Engineer: The target is an aminopeptidase from Bifidobacterium.

Target sequence: MTTEANDQPEPVIWFEGTLIRDPQPHGGQDDWLLETLADADGPKITIHASGEDHSANIRDNAHRGSRLMVKGTAGDEGSGIDIEATSLAFDPSHDEPDGEQ

Starting nanobody: EVQLVESGGGLVQAGGSLRLSCAASGFTFPIEYMDWYRQAPGKQRVVVASIKDDGSTFYSNSVKGRFTISRDNAKNTVYLQMNSLKPEDTAVYYCAARTPLAPGLYYEYWGQGTQVTVSS

Computed backbone of the complex, before any changes:
């Protein structure tokens, strides 16, 4: 049973996009930046993911061209991070063409 | 009134299978994604699989190849076929539905969860 008795939940950030390059280390061993586009003409969206579970998922699944879906919260203003990831999932059937430059 | 009702959880031996179902009712807007999450004891609730209304699917690494998400749009029902279950899959599994609000923003609705316990 849900514990909330309301008609409208709070809005949630979800982003679906494609990595434009391989994941980048951000600071520690389990700390990654994912640079993505939702579509070819859109802005770059930088996603930060940290923690053992996220790092394992990224190491096993993420490369330039990977399509992913991320749940998260807005990054701190001025940080260069658009989304702080709380969950990640990858589309196993999708590979992007080689995007050398 | 919006509702998500999960079923199919229970106790199963390692190597076994379970099929979870979640029926959504009361939605006045299209449900773009339906999701399965799980929360193991002492861990964060994390997405396990998601399916979009066009049939596109996304999986976490830990279940890829073993779990299959599927959806019956006519019934607003999502399923999770869980095969080759491991004790590590023990968790409360939650169904979620997302309706679009704006680019990148969704209203997200939750079921109450169903317990899956995998014994060794």
């Amino acid at each position: 049973m849900t514990t909330e008795a309301n008609d409208q939940p709070e809005p949630v950030i979800w982003f679906e996009g494609t990595l434009i390059r391989d994941p980048q280390p951000h600071g520690g061993q389990d700390d990654w930046l994912l640079e993505t586009l939702a579509d070819a003409d859109g802005p770059k969206i930088t996603i930060h993911a940290s923690g053992e579970d996220h790092s394992a998922n990224i190491r096993d699944n993420a490369h330039r061209g990977s399509r992913l879906m991320v749940k998260g919260t807005a990054g701190d203003e001025g940080s260069g991070i658009d989304i702080e990831a709380t969950s990640l999932a990858f589309d196993p059937s999708h590979d992007e063409p080689d995007g050398e430059q | 009134e919006v509702q998500l009702v999960e079923s199919g959880g229970g106790l199963v031996q390692a190597g076994g299978s379970l099929r979870l179902s979640c029926a959504a009712s009361g939605f006045t807007f299209p449900i773009e994604y339906m999701d399965w999450y799980r929360q193991a004891p002492g861990k964060q609730r994390v997405v396990v699989a998601s399916i979009k209304d066009d049939g596109s699917t996304f999986y976490s690494n830990s279940v890829k190849g073993r779990f299959t998400i599927s959806r019956d749009n006519a019934k607003n029902t999502v399923y999770l076929q869980m095969n080759s279950l491991k004790p590590e899959d023990t968790a409360v599994y939650y169904c979620a539905a997302r309706t679009p609000l704006a680019p990148g923003l969704y209203y997200e609705y939750w079921g109450q969860g169903t317990q899956v316990t995998v014994s060794s």

Analyst: All the structures and binding effects we discuss are computed predictions, not laboratory measurements.

Engineer: The binder's F58, in CDR2, lies against target E16, L68, M69, A89, F90 and D91. Tell me if F58Y compromises binding.

Analyst: Yes, predicted binding is compromised, and the binder has no reliable placement. The added hydroxyl may suit this largely nonpolar patch poorly. The starting nanobody remains the working design.

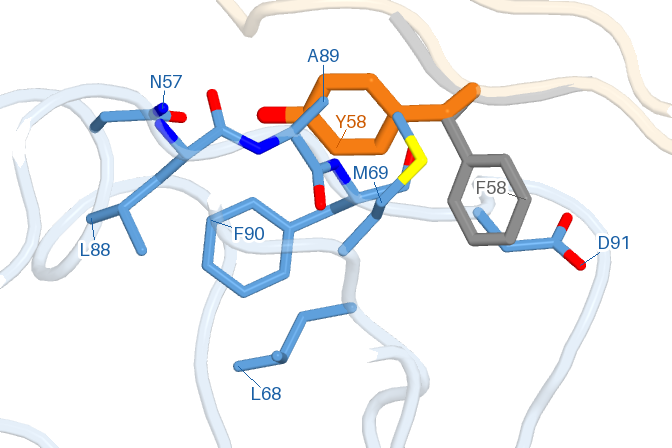
F58Y on the earlier pose, with the old side chain gray, the new one orange, and target residues including L68, M69 and F90 blue. Here and below, any dashes link polar atoms that lie close in one sampled model; the text goes by what most predictions agree on, which may be fewer bonds.

Engineer: E108, in CDR3, touches target V12, hydrogen-bonds to W14 and forms a salt bridge with K71. Is E108F worse at binding than the working design?

Analyst: Yes, it is predicted to be far worse, with no dependable pose. Phenylalanine offers neither the charge nor the hydrogen bond, which probably explains the loss.

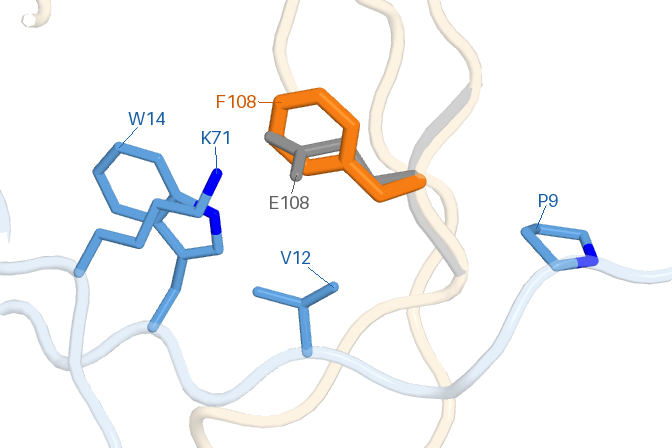
E108F on the earlier pose, near target V12, W14 and K71.

Engineer: Back at the binder's ring beside target L68 and M69, in which direction does F58L push binding?

Analyst: Downward in the prediction, and the docking becomes uncertain. Leucine is still hydrophobic, so this patch may also need phenylalanine's broad, flat shape.

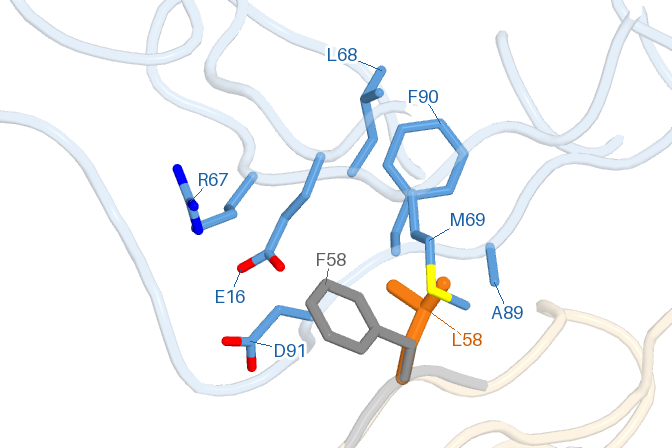
F58L on the earlier pose, near target L68, M69 and F90.

Engineer: Binder Y59 pairs backbones with target F90 and touches P92. In CDR3, R98 meets target W14, Y107 meets P9 and P11, and E108 pairs with K71. Is Y59M+R98N+Y107L+E108F harmful or helpful to the complex?

Analyst: Very harmful, as modelled, and no convincing pose emerges. E108F is damaging alone and could account for this, so the other substitutions can't be judged.

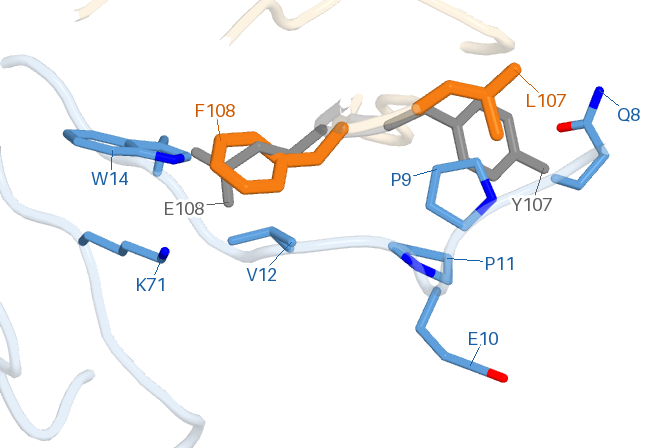
E108F and Y107L on the earlier pose, near target P9, P11, W14 and K71.

Engineer: In CDR2, T57 grazes target D91 and P92. In CDR3, A102 has no lasting contact, G104 pairs backbones with target W14, and Y106 pairs backbones with V12 while leaning on W14. Evaluate T57A+A102S+G104F+Y106F against the working design.

Analyst: It is predicted to outperform it, and becomes the working design. Both backbone hydrogen bonds persist, F106 still meets target W14, and F104 adds contact with target F15 and A38. A57 only brushes the target, and S102 stays free. The new nonpolar packing at 104 is a plausible cause, though no substitution is isolated.

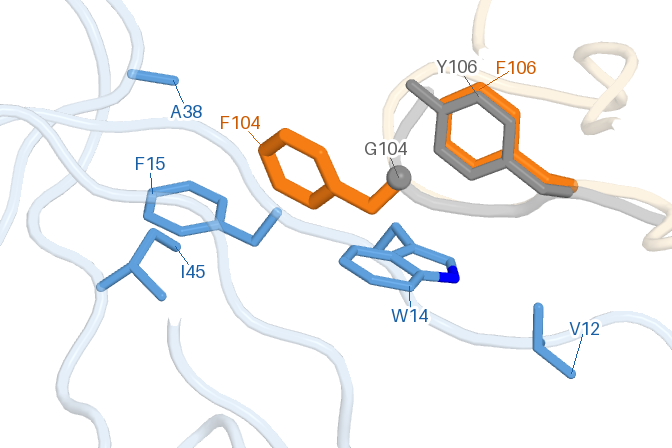
G104F and Y106F near target V12, W14, F15 and A38.

Engineer: Binder F58 now reaches target R67 as well as its earlier patch. What happens to binding if we go with F58N?

Analyst: Predicted binding gets weaker. The binder shifts, N58 holds no stable contact, binder Y33 loses target E16 and M69, and binder Y37 stops resting against K71. A small polar amide probably can't replace the ring as an anchor.

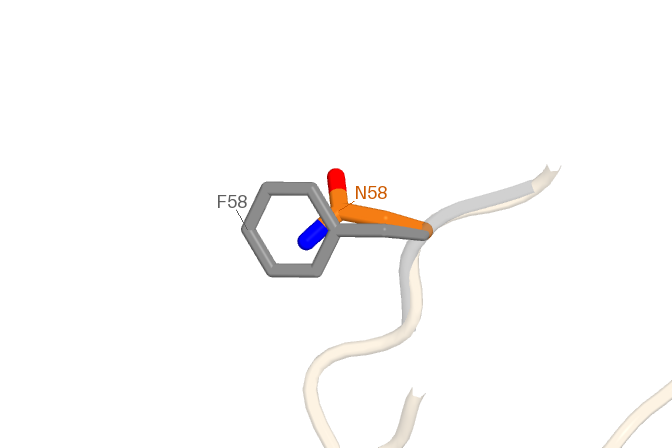
F58N, with the old binder laid onto the new pose and no target residues drawn.

Engineer: Next door, binder Y59 has its backbone bond to target F90 and its contact with P92. Tell me if Y59A compromises binding.

Analyst: Yes, modelled binding is compromised. Both contacts disappear, along with binder Y33's hold on target E16 and M69 and binder V47's packing against S87, although binder Y107 gains target Q8. Alanine could make the same backbone bond, so the larger side chain may help position this segment.

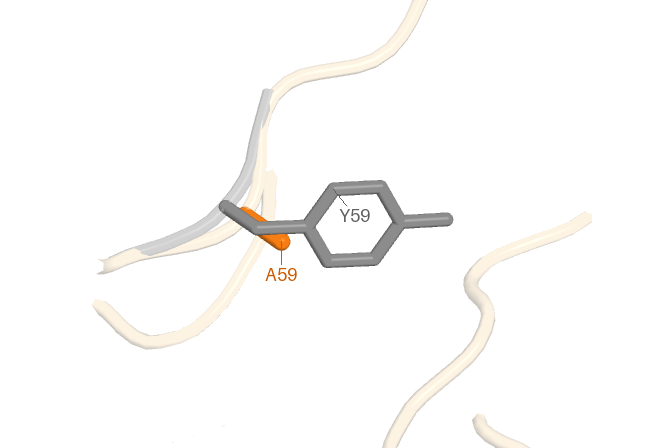
Y59A, with the old binder laid onto the new pose and no target residues drawn.

Engineer: Binder A57 skims target F90, D91 and P92, while binder R98, F104 and F106 all engage target W14, with F104 also against F15 and A38. Is A57T+R98A+F104G+F106Y worse at binding than the working design?

Analyst: Yes, far worse by prediction, with no trustworthy pose. Three substitutions restore starting residues, and R98A shortens a side chain beside target W14. Less packing around W14 and F15 is a likely reason, but the blame can't be divided.

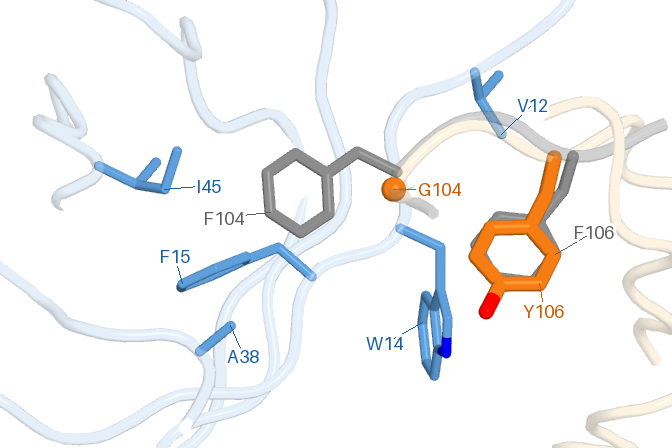
F104G and F106Y near target V12, W14, F15 and A38.

Engineer: Y107, in CDR3, rests on target P9 and P11. In which direction does Y107L push binding?

Analyst: Upward, in the prediction, so L107 joins the working design. It keeps both proline contacts, and binder D35 now touches target W14. An aliphatic side chain seems sufficient for these nonpolar rings and may let the loop settle better.

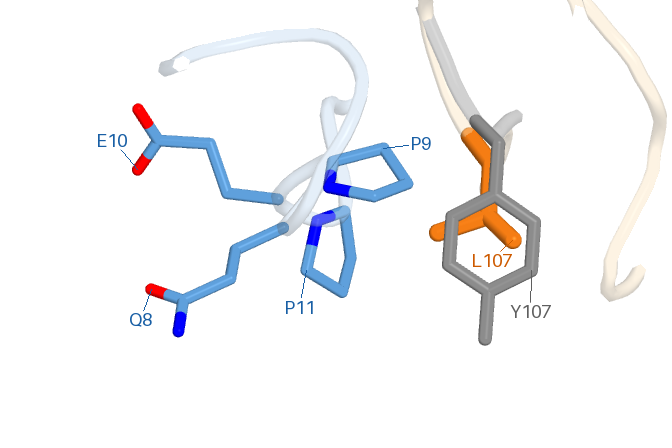
Y107L near target Q8, P9, E10 and P11.

Engineer: Binder S50, in CDR2, touches target M69, and Y59 meets F90 and P92. Binder F104 now lies against target F15 and I45, and E108 pairs with K71. Is S50R+Y59F+F104E+E108D harmful or helpful?

Analyst: It is predicted to be very harmful, leaving the pose unresolved. Two new charges land beside nonpolar target residues, and aspartate shortens the reach toward K71. Any of these could contribute.

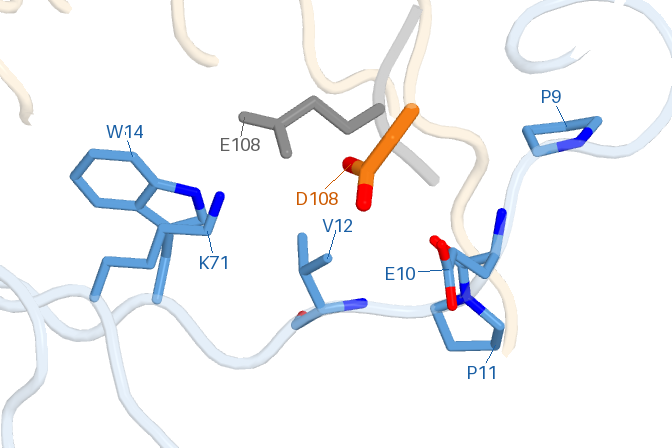
E108D on the earlier pose, near target V12, W14 and K71.

Engineer: Binder F58 still covers the patch around target M69 and F90. Evaluate F58Y against the present working design.

Analyst: It is expected to underperform by a wide margin. Yet Y58 keeps the same neighbours and adds a hydrogen bond to target E16, while binder D35 loses W14. These contacts don't explain so large a drop. Burying the hydroxyl may cost more than its bond repays, which would fit both designs with this substitution.

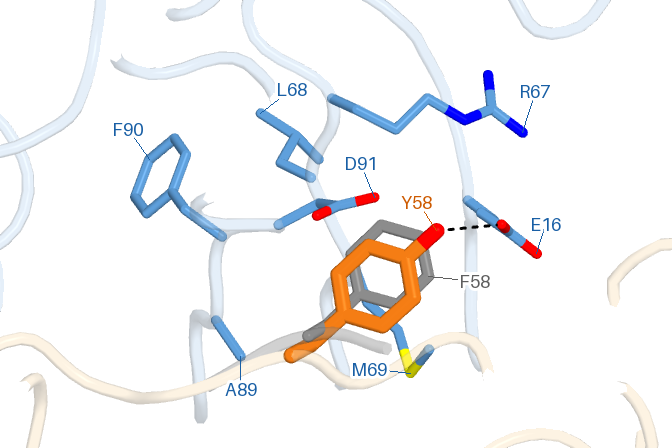
F58Y near target E16, R67, M69 and F90.

Engineer: Binder S50 touches target M69, F104 and F106 pair backbones with target W14 and V12, and Y109, in CDR3, meets target N6 and P9. What happens to binding with S50I+F104L+F106V+Y109N?

Analyst: It gets much weaker, as computed. I50 touches target W14 and M69, but L104 and N109 disengage, and V106 keeps W14 while losing its backbone bond. Binder D35, L105 and L107 also lose contacts. The aromatic side chains may together hold CDR3 against the target strand, though I50 could also disturb it.

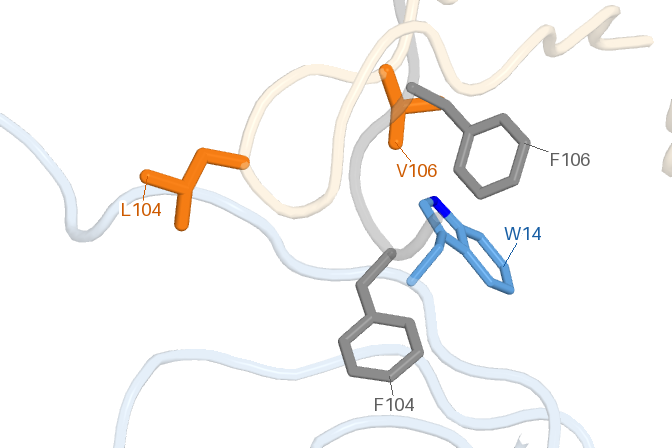
F104L and F106V near target W14, with the old binder laid onto the new pose.

Engineer: Binder F58 and Y59 sit around target F90, R98 meets target W14, and L107 meets P9 and P11. Tell me if F58E+Y59F+R98I+L107Y compromises binding.

Analyst: Yes, predicted binding is severely compromised, and no clear pose remains. F58E puts a charge on a mostly nonpolar patch and L107Y undoes a gain, so both are suspects, but their shares are unknown.

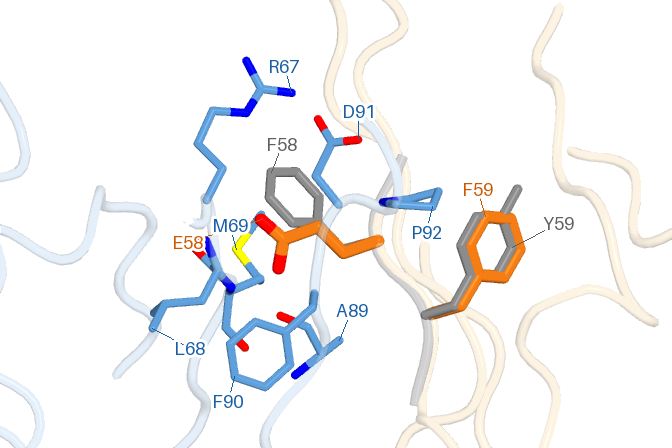
F58E and Y59F on the earlier pose, near target M69, F90 and P92.

Engineer: Binder E108 still contacts target V12, W14 and K71. Is E108Y worse at binding than the working design?

Analyst: Yes, far worse in the prediction, and the binder can't be placed reliably. Tyrosine can hydrogen-bond yet fares like phenylalanine, which points to the lost charge or the ring's bulk.

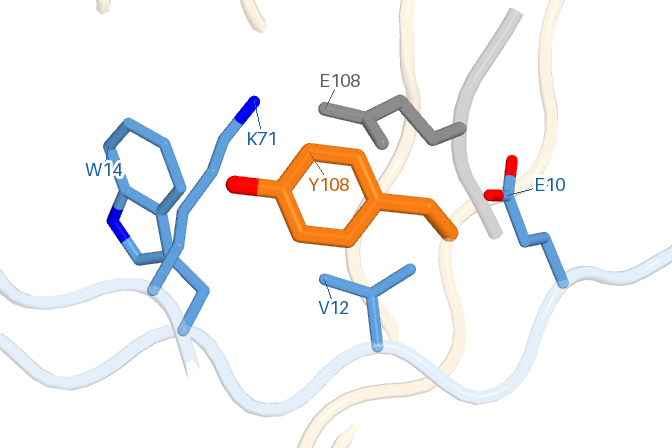
E108Y near target V12, W14 and K71.

Engineer: K52, in CDR2, forms a salt bridge with target E16. In which direction does K52Y push binding?

Analyst: Sharply downward, as modelled. Y52 finds no lasting partner, binder F58 loses target L68, and binder N61 loses contacts with target N57 and D60. A new salt bridge from binder K64 to target D95 doesn't compensate. The charge pair with E16 probably helps align CDR2.

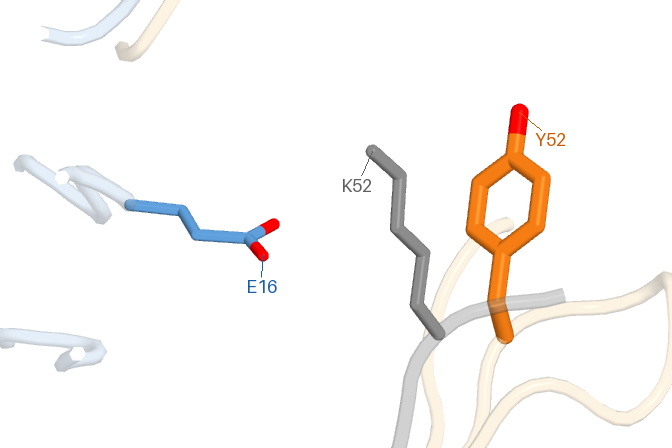
K52Y near target E16.

Engineer: R98, in CDR3, lies against target W14. Is R98H harmful or helpful to the complex?

Analyst: Helpful, by prediction, so it enters the working design. H98 keeps the contact, and binder Y33 gains target W14 while losing M69. Binder V47 no longer touches W14, and E108 loses its hydrogen bond there. A compact ring may fit beside tryptophan better than a long charged chain, though this mixed exchange doesn't settle the cause.

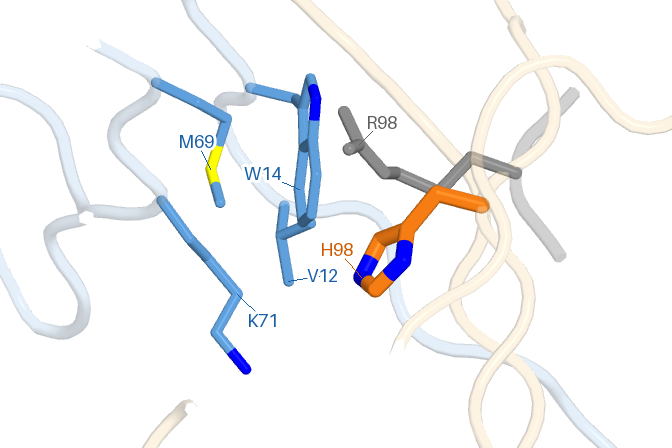
R98H near target V12, W14, M69 and K71.

Engineer: Which design is best overall?

Analyst: The one carrying T57A+R98H+A102S+G104F+Y106F+Y107L. It is predicted to bind far better than the start, with a confidently modelled interface.

Its sequence: EVQLVESGGGLVQAGGSLRLSCAASGFTFPIEYMDWYRQAPGKQRVVVASIKDDGSAFYSNSVKGRFTISRDNAKNTVYLQMNSLKPEDTAVYYCAAHTPLSPFLFLEYWGQGTQVTVSS

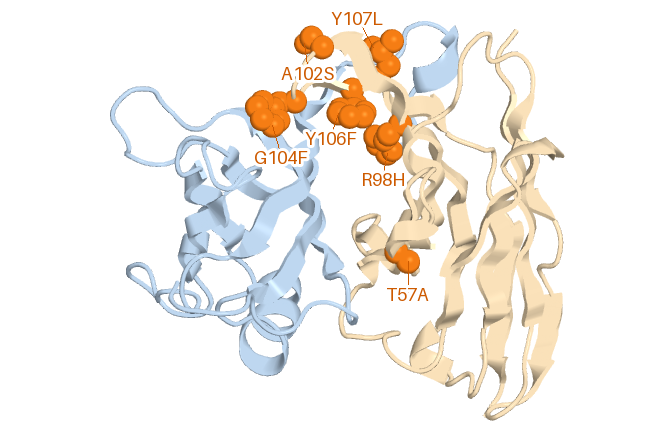
The final complex, with the target pale blue, the binder pale orange and side chains that differ from the start as orange spheres.

Engineer: What does this target want from a binder?

Analyst: The predictions favor backbone pairing in two places, supported by nonpolar packing and salt bridges. In CDR2, they favor phenylalanine at 58 against target L68, M69 and F90, tyrosine at 59 along F90 and P92, and lysine at 52 opposite E16.

In CDR3, they favor glutamate at 108 for target K71, histidine at 98 beside W14, and leucine at 107 on P9 and P11. Phenylalanines at 104 and 106, whose backbones pair with target W14 and V12, are also favored, though only on evidence from combined substitutions.

They argue against trading either salt bridge for an aromatic ring, trimming binder Y59 to alanine, or stripping several rings from CDR3 together. Every replacement tried for binder F58 is disfavored, even tyrosine with its extra hydrogen bond.